Side-chain substitutions in a minibinder against UPF0102 protein Haur_0145

The target is UPF0102 protein Haur_0145, from the Terrabacteria group.

Target sequence: MADDRKALGRWGEQYAAEYLQQLGYQLIASGWHCRWGEIDLIAYDQATLVIIEVRTRRGTAHGSAAESLTLKKRQRLARLLQAYLQALDAAQTPWLGDYRIDAIAITLSRGQPQLEHFQAISIE

Starting binder sequence: MKKSVFLEESGNKTLLALRIDDVEVLFYIEKKGDTYKADITILPDEDVLDEETLKLAEEIRKVFGVDENVGIVTMSDKIYNALIKFAKEIEKKQ

Predicted starting complex, target first:
């Protein structure tokens, strides 16, 4: 059901947030919205601003493990990053450092989460 | 009856994924003063939607005091500690 997928997504986002904090990332926001959509997580990895797309699903019986971000989705993530940077400009707190887009894939199998972290995914 | 668990406690937050046979239960729990706020999601396996699985999901709803498969409840310290003890006993066996 759509409700169950939303709830699984929320749990997965919290799991990803904890993973990133354990790596030393500084979480800034979750569920940041704009006209182009939603950014799941925003964090600093040292001096780099990172937006993170989190995908969570149950088991591996459905679809390919290689179900990857399409070019269209990567371009949407790039647009979301630019929207966030523009929001910082508008708030008079511009970000002038490096930035990137990451993806985290979480598979929950038999109550056990397995996480893959894809750093600096290409938008082209 | 097969049981497995993932438990992670960090600061005032607890992530718990419990699986009992073909039903998974996800907990996101935050300590709020003297009590705990628990976001609970009960996920019966969609590939195994037989009468026994649905009855198990119903019993789990009763145990945790939720009317639907998604709910937010307040847990006393005693209830939270009992849940964590239960989870750790499962973790020790797997």
């Amino acid at each position: 059901m759509a409700d169950d997928r939303k709830a699984l997504g929320r749990w997965g986002e919290q799991y990803a947030a904890e993973y990133l904090q354990q790596l030393g990332y500084q979480l800034i926001a979750s569920g940041w919205h704009c006209r182009w959509g939603e950014i799941d997580l925003i964090a600093y990895d040292q001096a780099t601003l990172v937006i993170i797309e989190v995908r969570t699903r149950r088991g591996t019986a459905h679809g390919s493990a290689a179900e990857s971000l399409t070019l269209k989705k990567r371009q949407r993530l790039a647009r979301l990053l630019q929207a966030y940077l523009q929001a910082l400009d508008a708030a008079q707190t511009p970000w002038l450092g490096d930035y990137r887009i990451d993806a985290i894939a979480i598979t929950l199998s038999r109550g056990q989460p397995q996480l893959e972290h894809f750093q600096a995914i290409s938008i082209e | 009856m097969k049981k497995s668990v993932f438990l992670e406690e960090s600061g005032n937050k607890t992530l718990l994924a419990l699986r009992i046979d073909d039903v998974e239960v996800l907990f996101y729990i935050e300590k709020k003063g003297d009590t705990y706020k628990a976001d609970i999601t009960i996920l019966p396996d969609e590939d195994v939607l037989d009468e026994e699985t649905l009855k198990l999901a119903e019993e789990i709803r009763k145990v945790f005091g939720v009317d639907e498969n998604v709910g937010i409840v307040t847990m006393s310290d005693k209830i939270y500690n009992a849940l964590i003890k239960f989870a750790k006993e499962i973790e020790k066996k797997q």

All structures and binding outcomes here are computational predictions, and none has been measured.

Round 1. Problem: Leu15, on the binder's second strand, rests against the target's helical residues Trp11, Gln14 and Tyr15. What follows from changing leucine 15 to isoleucine? Solution: Predicted binding is weaker, and the starting design remains the running best. The variant cannot be placed reliably on the target, so its contacts are unknown. Isoleucine branches closer to the backbone, which may suit this surface less well.

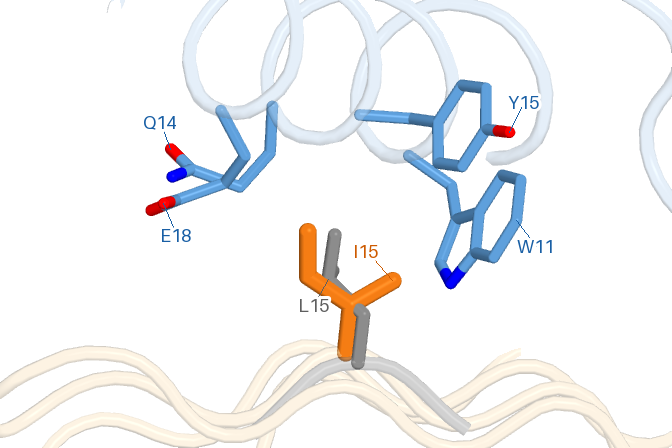
Leucine 15 to isoleucine, with the old side chain in gray, the new one in orange, and target Trp11, Gln14, Tyr15 and Glu18 in blue. Each close-up shows one of several predicted models, with close polar atoms joined by dashes; the text counts only contacts that most of the models share.

Round 2. Problem: Binder Glu8, on the first strand, hydrogen bonds to target Gln22 and lies near target Glu18, while binder Leu16 grazes target Trp11. What happens on changing glutamate 8 to leucine and leucine 16 to isoleucine? Solution: The modelled interface improves, and this becomes the running best. Binder Leu8 lies against target Tyr15 and Glu18, and the Ile16 backbone hydrogen bonds to Trp11. Trading repulsion between two acids for packing is a plausible cause, though neither substitution is tested alone.

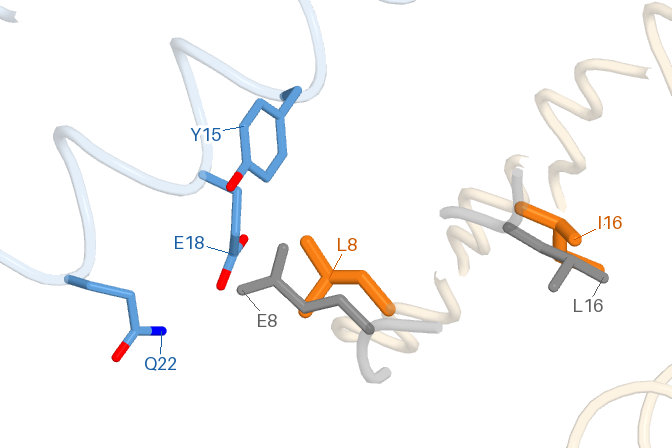
Glutamate 8 to leucine and leucine 16 to isoleucine, with target Tyr15, Glu18 and Gln22.

Round 3. Problem: On the binder's third strand, Glu24 forms a salt bridge with target Arg58, touches target Leu108 and hydrogen bonds to the target backbone at Arg110 and Gly111. How does glutamate 24 to leucine fare? Solution: It is predicted to boost binding greatly and is carried forward. Leu24 only brushes Arg58, Leu108 and Gly111, so the contacts do not explain the gain. Perhaps stripping water from the glutamate costs more than its polar bonds repay.

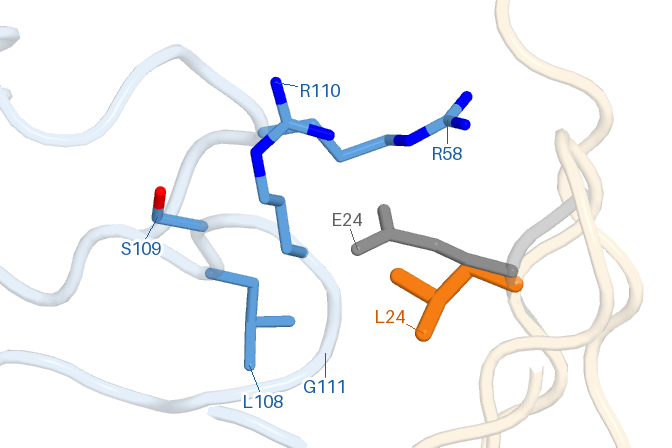
Glutamate 24 to leucine, beside target Arg58 and Leu108 through Gly111.

Round 4. Problem: Binder Lys13 scarcely reaches target Gln14. Binder Leu43, on the fourth strand, sits against target Asp4 and Arg58, with a backbone hydrogen bond to the latter. What comes of lysine 13 to serine with leucine 43 to lysine? Solution: The pair scores far below the running best and is dropped. Ser13 skims target Gln14 and Glu18, Lys43 keeps the Arg58 contacts but trades Asp4 for target Leu8, and binder Leu8 loses target Tyr15. A positive charge beside Arg58 may be unfavorable, but this round cannot separate the substitutions.

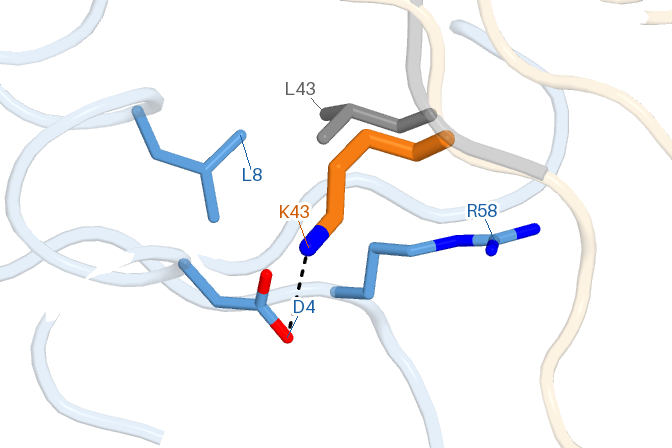
Leucine 43 to lysine, with target Asp4, Leu8 and Arg58.

Round 5. Problem: Binder Val5 and Ile16 make backbone hydrogen bonds to target Gln112 and Trp11, respectively. What is the effect of valine 5 to tyrosine with isoleucine 16 to valine? Solution: Predicted binding is much weaker, so neither is kept. Both hydrogen bonds persist, leaving the loss unexplained by the contacts. Either side chain might alter how the binder's own strands pack.

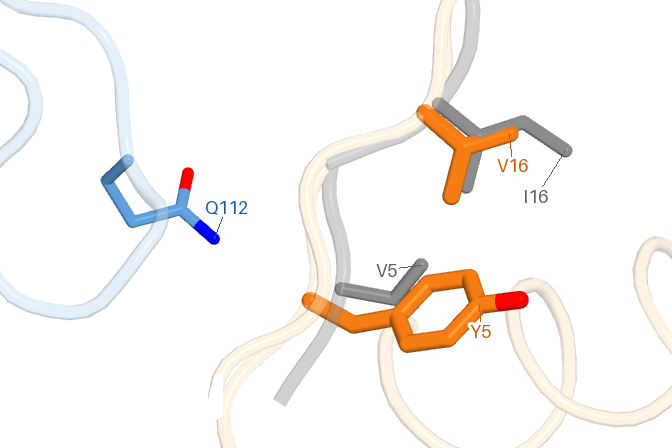
Valine 5 to tyrosine and isoleucine 16 to valine, with target Gln112.

Round 6. Problem: Binder Leu43 lies against target Asp4 and Arg58. How does the interface respond to leucine 43 to tyrosine? Solution: The modelled interface deteriorates sharply, and leucine stays. Tyr43 touches target Asp4, Leu8 and Arg58 and hydrogen bonds to the Asp4 backbone. Binder Lys13 gains a hydrogen bond to target Gln14, and binder Val70 moves from target Ala7 to Asp4. However, binder positions 43 and 44 both lose their backbone bonds to Arg58, suggesting that the large ring displaces an important anchor.

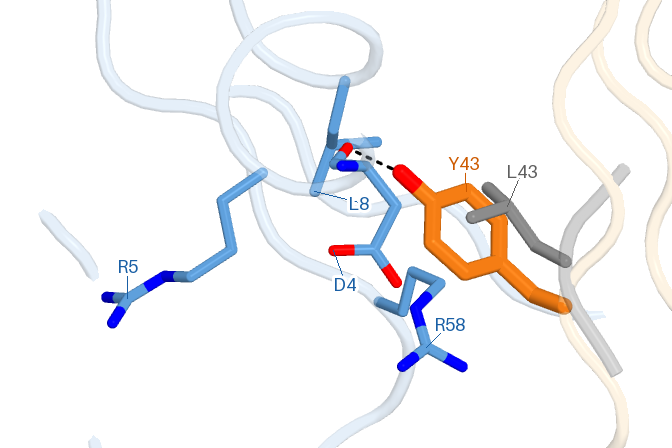
Leucine 43 to tyrosine, among target Asp4, Arg5, Leu8 and Arg58.

Round 7. Problem: Asp39, on the binder's fourth strand, forms a salt bridge with target Arg10. What does aspartate 39 to tyrosine do? Solution: Predicted binding is about the same, and the running best stands. Tyr39 finds no lasting contact with the target. The salt bridge seems to add little, as is common for charge pairs exposed to water.

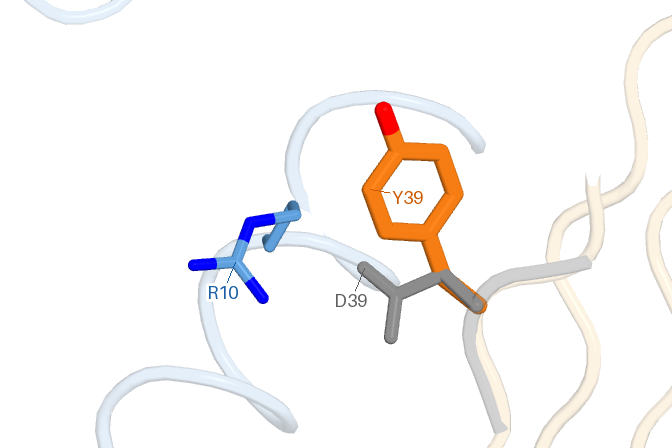
Aspartate 39 to tyrosine, with target Arg10.

Round 8. Problem: Binder Ser10 hydrogen bonds to target Glu18, and binder Tyr28 both touches and hydrogen bonds to target Gln14. Where do serine 10 to tyrosine and tyrosine 28 to threonine leave the design? Solution: It scores roughly level with the running best and is not adopted. Tyr10 leans on target Glu18 and Gln21, while Thr28 hardly reaches target Trp11 and Gln14. New packing may offset lost bonds, or both substitutions may matter little.

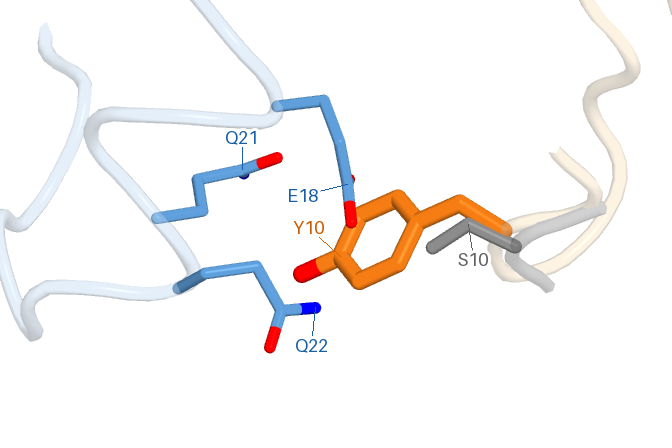
Serine 10 to tyrosine, with target Glu18, Gln21 and Gln22.

Round 9. Problem: With binder Leu43 spanning target Asp4 and Arg58, what results from leucine 43 to valine? Solution: The substitution is predicted to diminish binding greatly and is set aside. Val43 still touches Arg58 but loses the backbone bond to it, along with the Asp4 contact. Being nonpolar is apparently not enough here, and leucine's reach and shape probably count too.

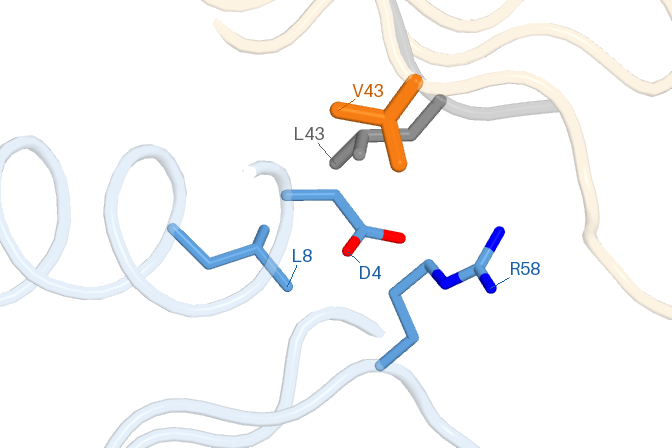
Leucine 43 to valine, with target Asp4, Leu8 and Arg58.

Round 10. Problem: Leu26, on the binder's third strand, nestles among target Leu8, Trp11 and Leu108, while binder Leu43 meets target Asp4 and Arg58. What about leucine 26 to glutamate with leucine 43 to alanine? Solution: This variant scores far below the running best and is discarded. No dependable bound arrangement emerges. Burying a charge in a nonpolar patch and shortening residue 43 could each be costly, and their shares are unknown.

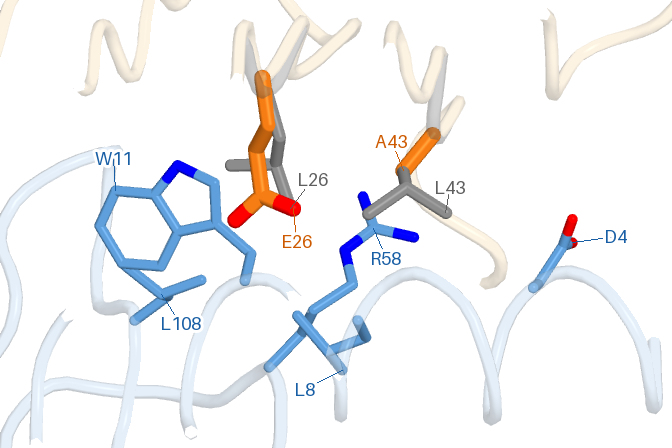
Leucine 26 to glutamate and leucine 43 to alanine, overlaid on the earlier design's pose, with target Asp4, Leu8, Trp11, Arg58 and Leu108.

Round 11. Problem: Binder Leu43 touches both an acid and a base on the target, Asp4 and Arg58. How does leucine 43 to lysine fare alone? Solution: Predicted binding is far weaker, and the running best is unchanged. Lys43 keeps leucine's contacts and even adds a salt bridge to Asp4, so contacts alone do not account for this. The cost of partly burying a positive charge near Arg58 may outweigh the new pairing.

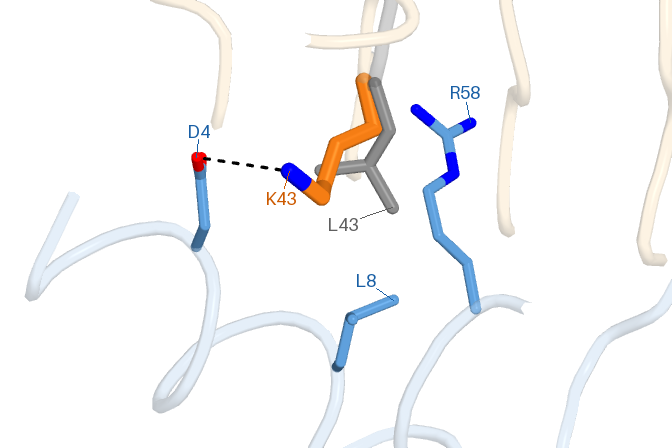
Leucine 43 to lysine as a single substitution, with target Asp4, Leu8 and Arg58.

Round 12. Problem: Val5, on the binder's first strand, hydrogen bonds through its backbone to target Gln112. What follows from valine 5 to threonine? Solution: The modelled interface is essentially unchanged, and valine is retained. Thr5 makes the same bond. Threonine resembles valine in size and branching, which probably lets the strand sit as before.

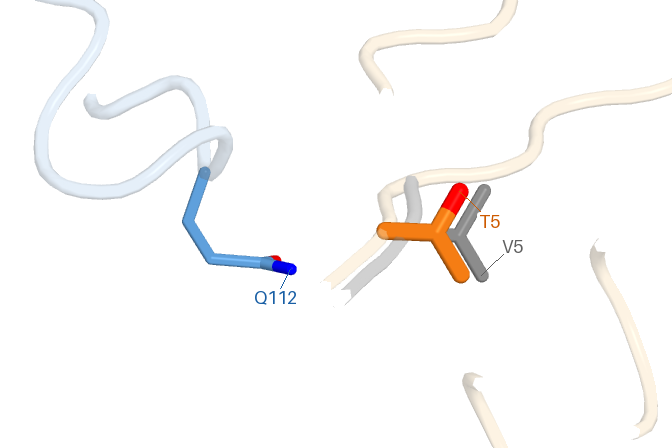
Valine 5 to threonine, with target Gln112.

Round 13. Problem: Binder Leu24 is in light contact with target Arg58, Leu108 and Gly111. What happens with leucine 24 to arginine? Solution: Predicted binding becomes much weaker, so Leu24 remains. The variant's position on the target is too uncertain to assign contacts. Arginine's length and repulsion from Arg58 are possible causes. Since leucine also scores above glutamate, the site seems to prefer an uncharged side chain.

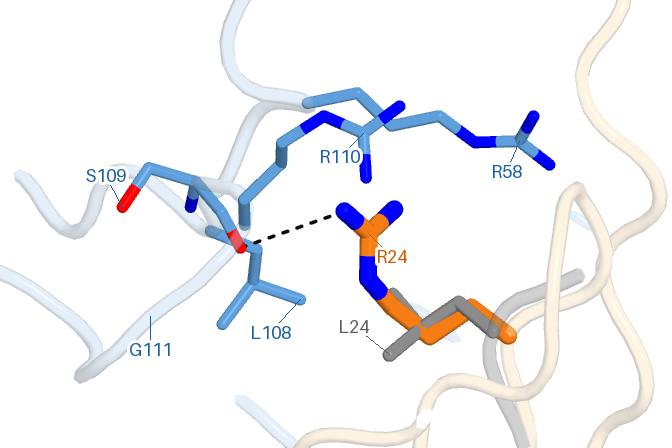
Leucine 24 to arginine, beside target Arg58 and Leu108 through Gly111.

Round 14. Problem: Tyr28, on the binder's third strand, lies against target Gln14 and hydrogen bonds to it. What does tyrosine 28 to glutamine bring? Solution: The variant scores above the running best and replaces it. Gln28 touches target Arg10, Trp11 and Gln14, hydrogen bonding to Gln14 and the Trp11 backbone. A flexible amide may fit along this helix more easily than a rigid ring, while reaching farther than threonine.

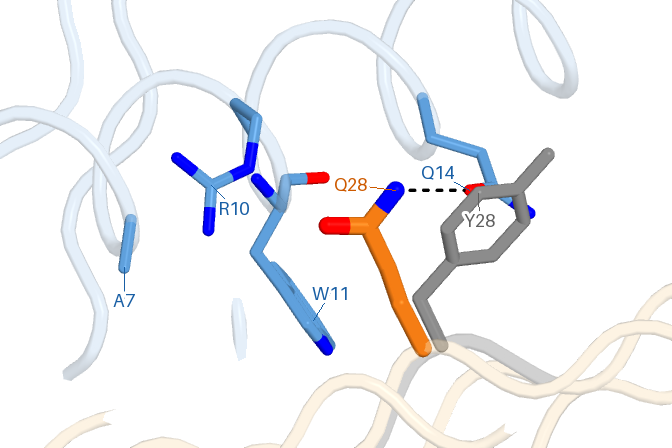
Tyrosine 28 to glutamine, with target Ala7, Arg10, Trp11 and Gln14.

Round 15. Problem: On the binder's fourth strand, Asp39 pairs with target Arg10 and Thr41 rests on target Ala7. What is the effect of aspartate 39 to glutamate with threonine 41 to alanine? Solution: Predicted binding is stronger, and both join the running best. Glu39 keeps the salt bridge, Ala41 only grazes Ala7, and binder Asn69 gains a hydrogen bond to target Asp4. A longer acid and a smaller neighbor may let the target helix settle more comfortably, but neither can be credited alone.

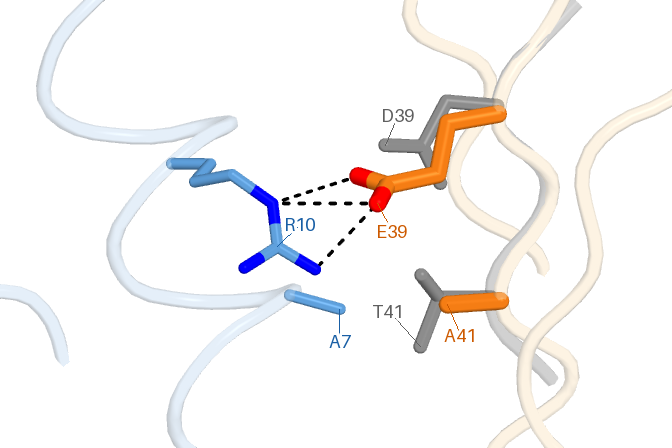
Aspartate 39 to glutamate and threonine 41 to alanine, with target Ala7 and Arg10.

Round 16. Problem: The backbone of binder Ile16 bonds to target Trp11, and binder Leu26 contacts target Leu8, Trp11 and Leu108. How do isoleucine 16 to tryptophan and leucine 26 to valine fare? Solution: The modelled interface deteriorates markedly, and both are dropped. Trp16 loses the backbone bond, Val26 no longer reaches Leu108, and binder Asn69 lets go of target Asp4. Binder Glu39, Leu43 and Val70 gain contacts with target Ala7, Leu8 and Asp4, respectively. Either substitution could be loosening the fit around Trp11.

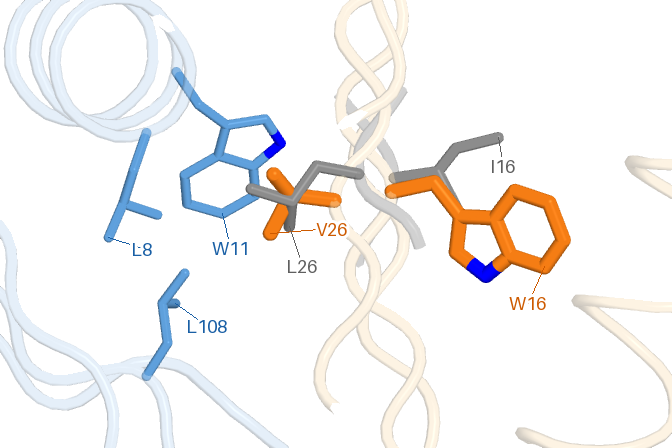
Leucine 26 to valine and isoleucine 16 to tryptophan, with target Leu8, Trp11 and Leu108.

Round 17. Problem: Binder Phe6 sits against target Trp11, Tyr15 and Pro113, and binder Arg19 against target Arg110. What comes of phenylalanine 6 to histidine with arginine 19 to glutamine? Solution: Predicted binding holds about steady, and the running best stays. His6 loses Trp11 but adds a hydrogen bond to Tyr15, while Gln19 keeps Arg110 and bonds to the backbone of target Gly111. Binder Asp22 gains a salt bridge to Arg110, and binder Leu26 loses target Leu108. The polar gains may balance the lost packing.

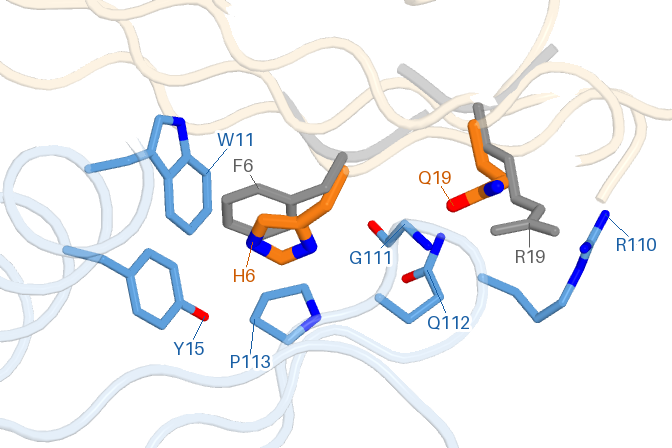
Phenylalanine 6 to histidine and arginine 19 to glutamine, with target Trp11, Tyr15 and Arg110 through Pro113.

Round 18. Problem: Binder Ser10 hydrogen bonds to target Glu18, and binder Arg19 lies along the target's loop residue Arg110. What do serine 10 to histidine and arginine 19 to tryptophan do? Solution: The pair scores about even with the running best and is not kept. His10 both bonds to and touches Glu18, and Trp19 covers target Ser109 and Arg110. These positions appear to accept larger side chains without much benefit.

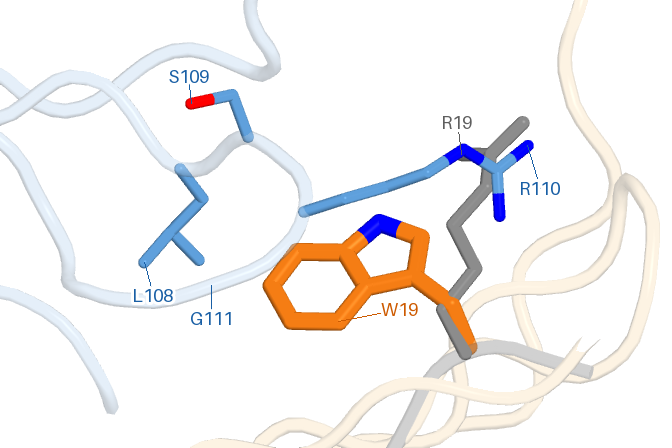
Arginine 19 to tryptophan, with target Leu108 through Gly111.

The best design overall is the one from round 15: MKKSVFLLESGNKTLIALRIDDVLVLFQIEKKGDTYKAEIAILPDEDVLDEETLKLAEEIRKVFGVDENVGIVTMSDKIYNALIKFAKEIEKKQ

It carries glutamate 8 to leucine, leucine 16 to isoleucine, glutamate 24 to leucine, tyrosine 28 to glutamine, aspartate 39 to glutamate and threonine 41 to alanine. Its predicted binding is far stronger than the starting design's, and its interface is modelled with confidence. In this final model, binder Leu24 rests on target Arg58, and binder Gln28 retains only its packing against target Trp11, so its hydrogen bonds are uncertain.

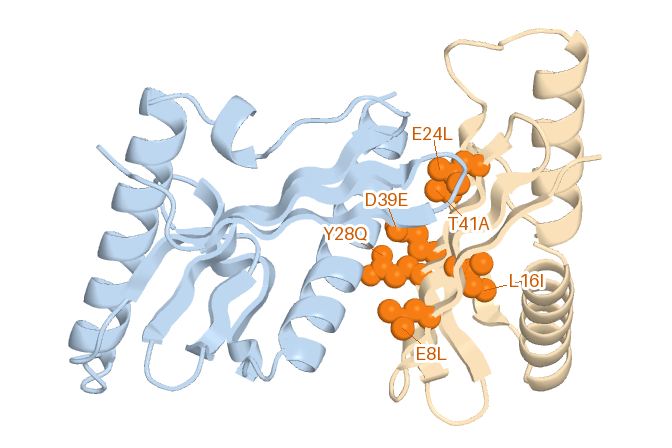
The whole final complex, with the target in pale blue, the binder in pale orange and the side chains that differ from the start as orange spheres.

What does this target want from a binder? The predictions favor a largely nonpolar sheet face around target Trp11 and Tyr15, supplied by binder Phe6, Leu8, Leu15, Ala17 and Leu26. Beside target Arg58 they favor leucine at binder positions 24 and 43. Backbone hydrogen bonds complete the fit, running from binder residues 16 and 27 to target Trp11, from 43 and 44 to target Arg58, and from 5 to target Gln112. Along the target helix, the preferred binder residues are glutamine at 28 and, taken together, glutamate at 39 and alanine at 41. Binder positions 10 and 19 look tolerant.

The predictions argue against a charge at binder position 24 or 43, even one that forms a salt bridge, against a bulkier or shorter residue at 43, and against isoleucine at 15. On the less direct evidence of paired substitutions, they also favor keeping binder Ile16 and Leu26 and avoiding an acid at binder position 8, next to target Glu18.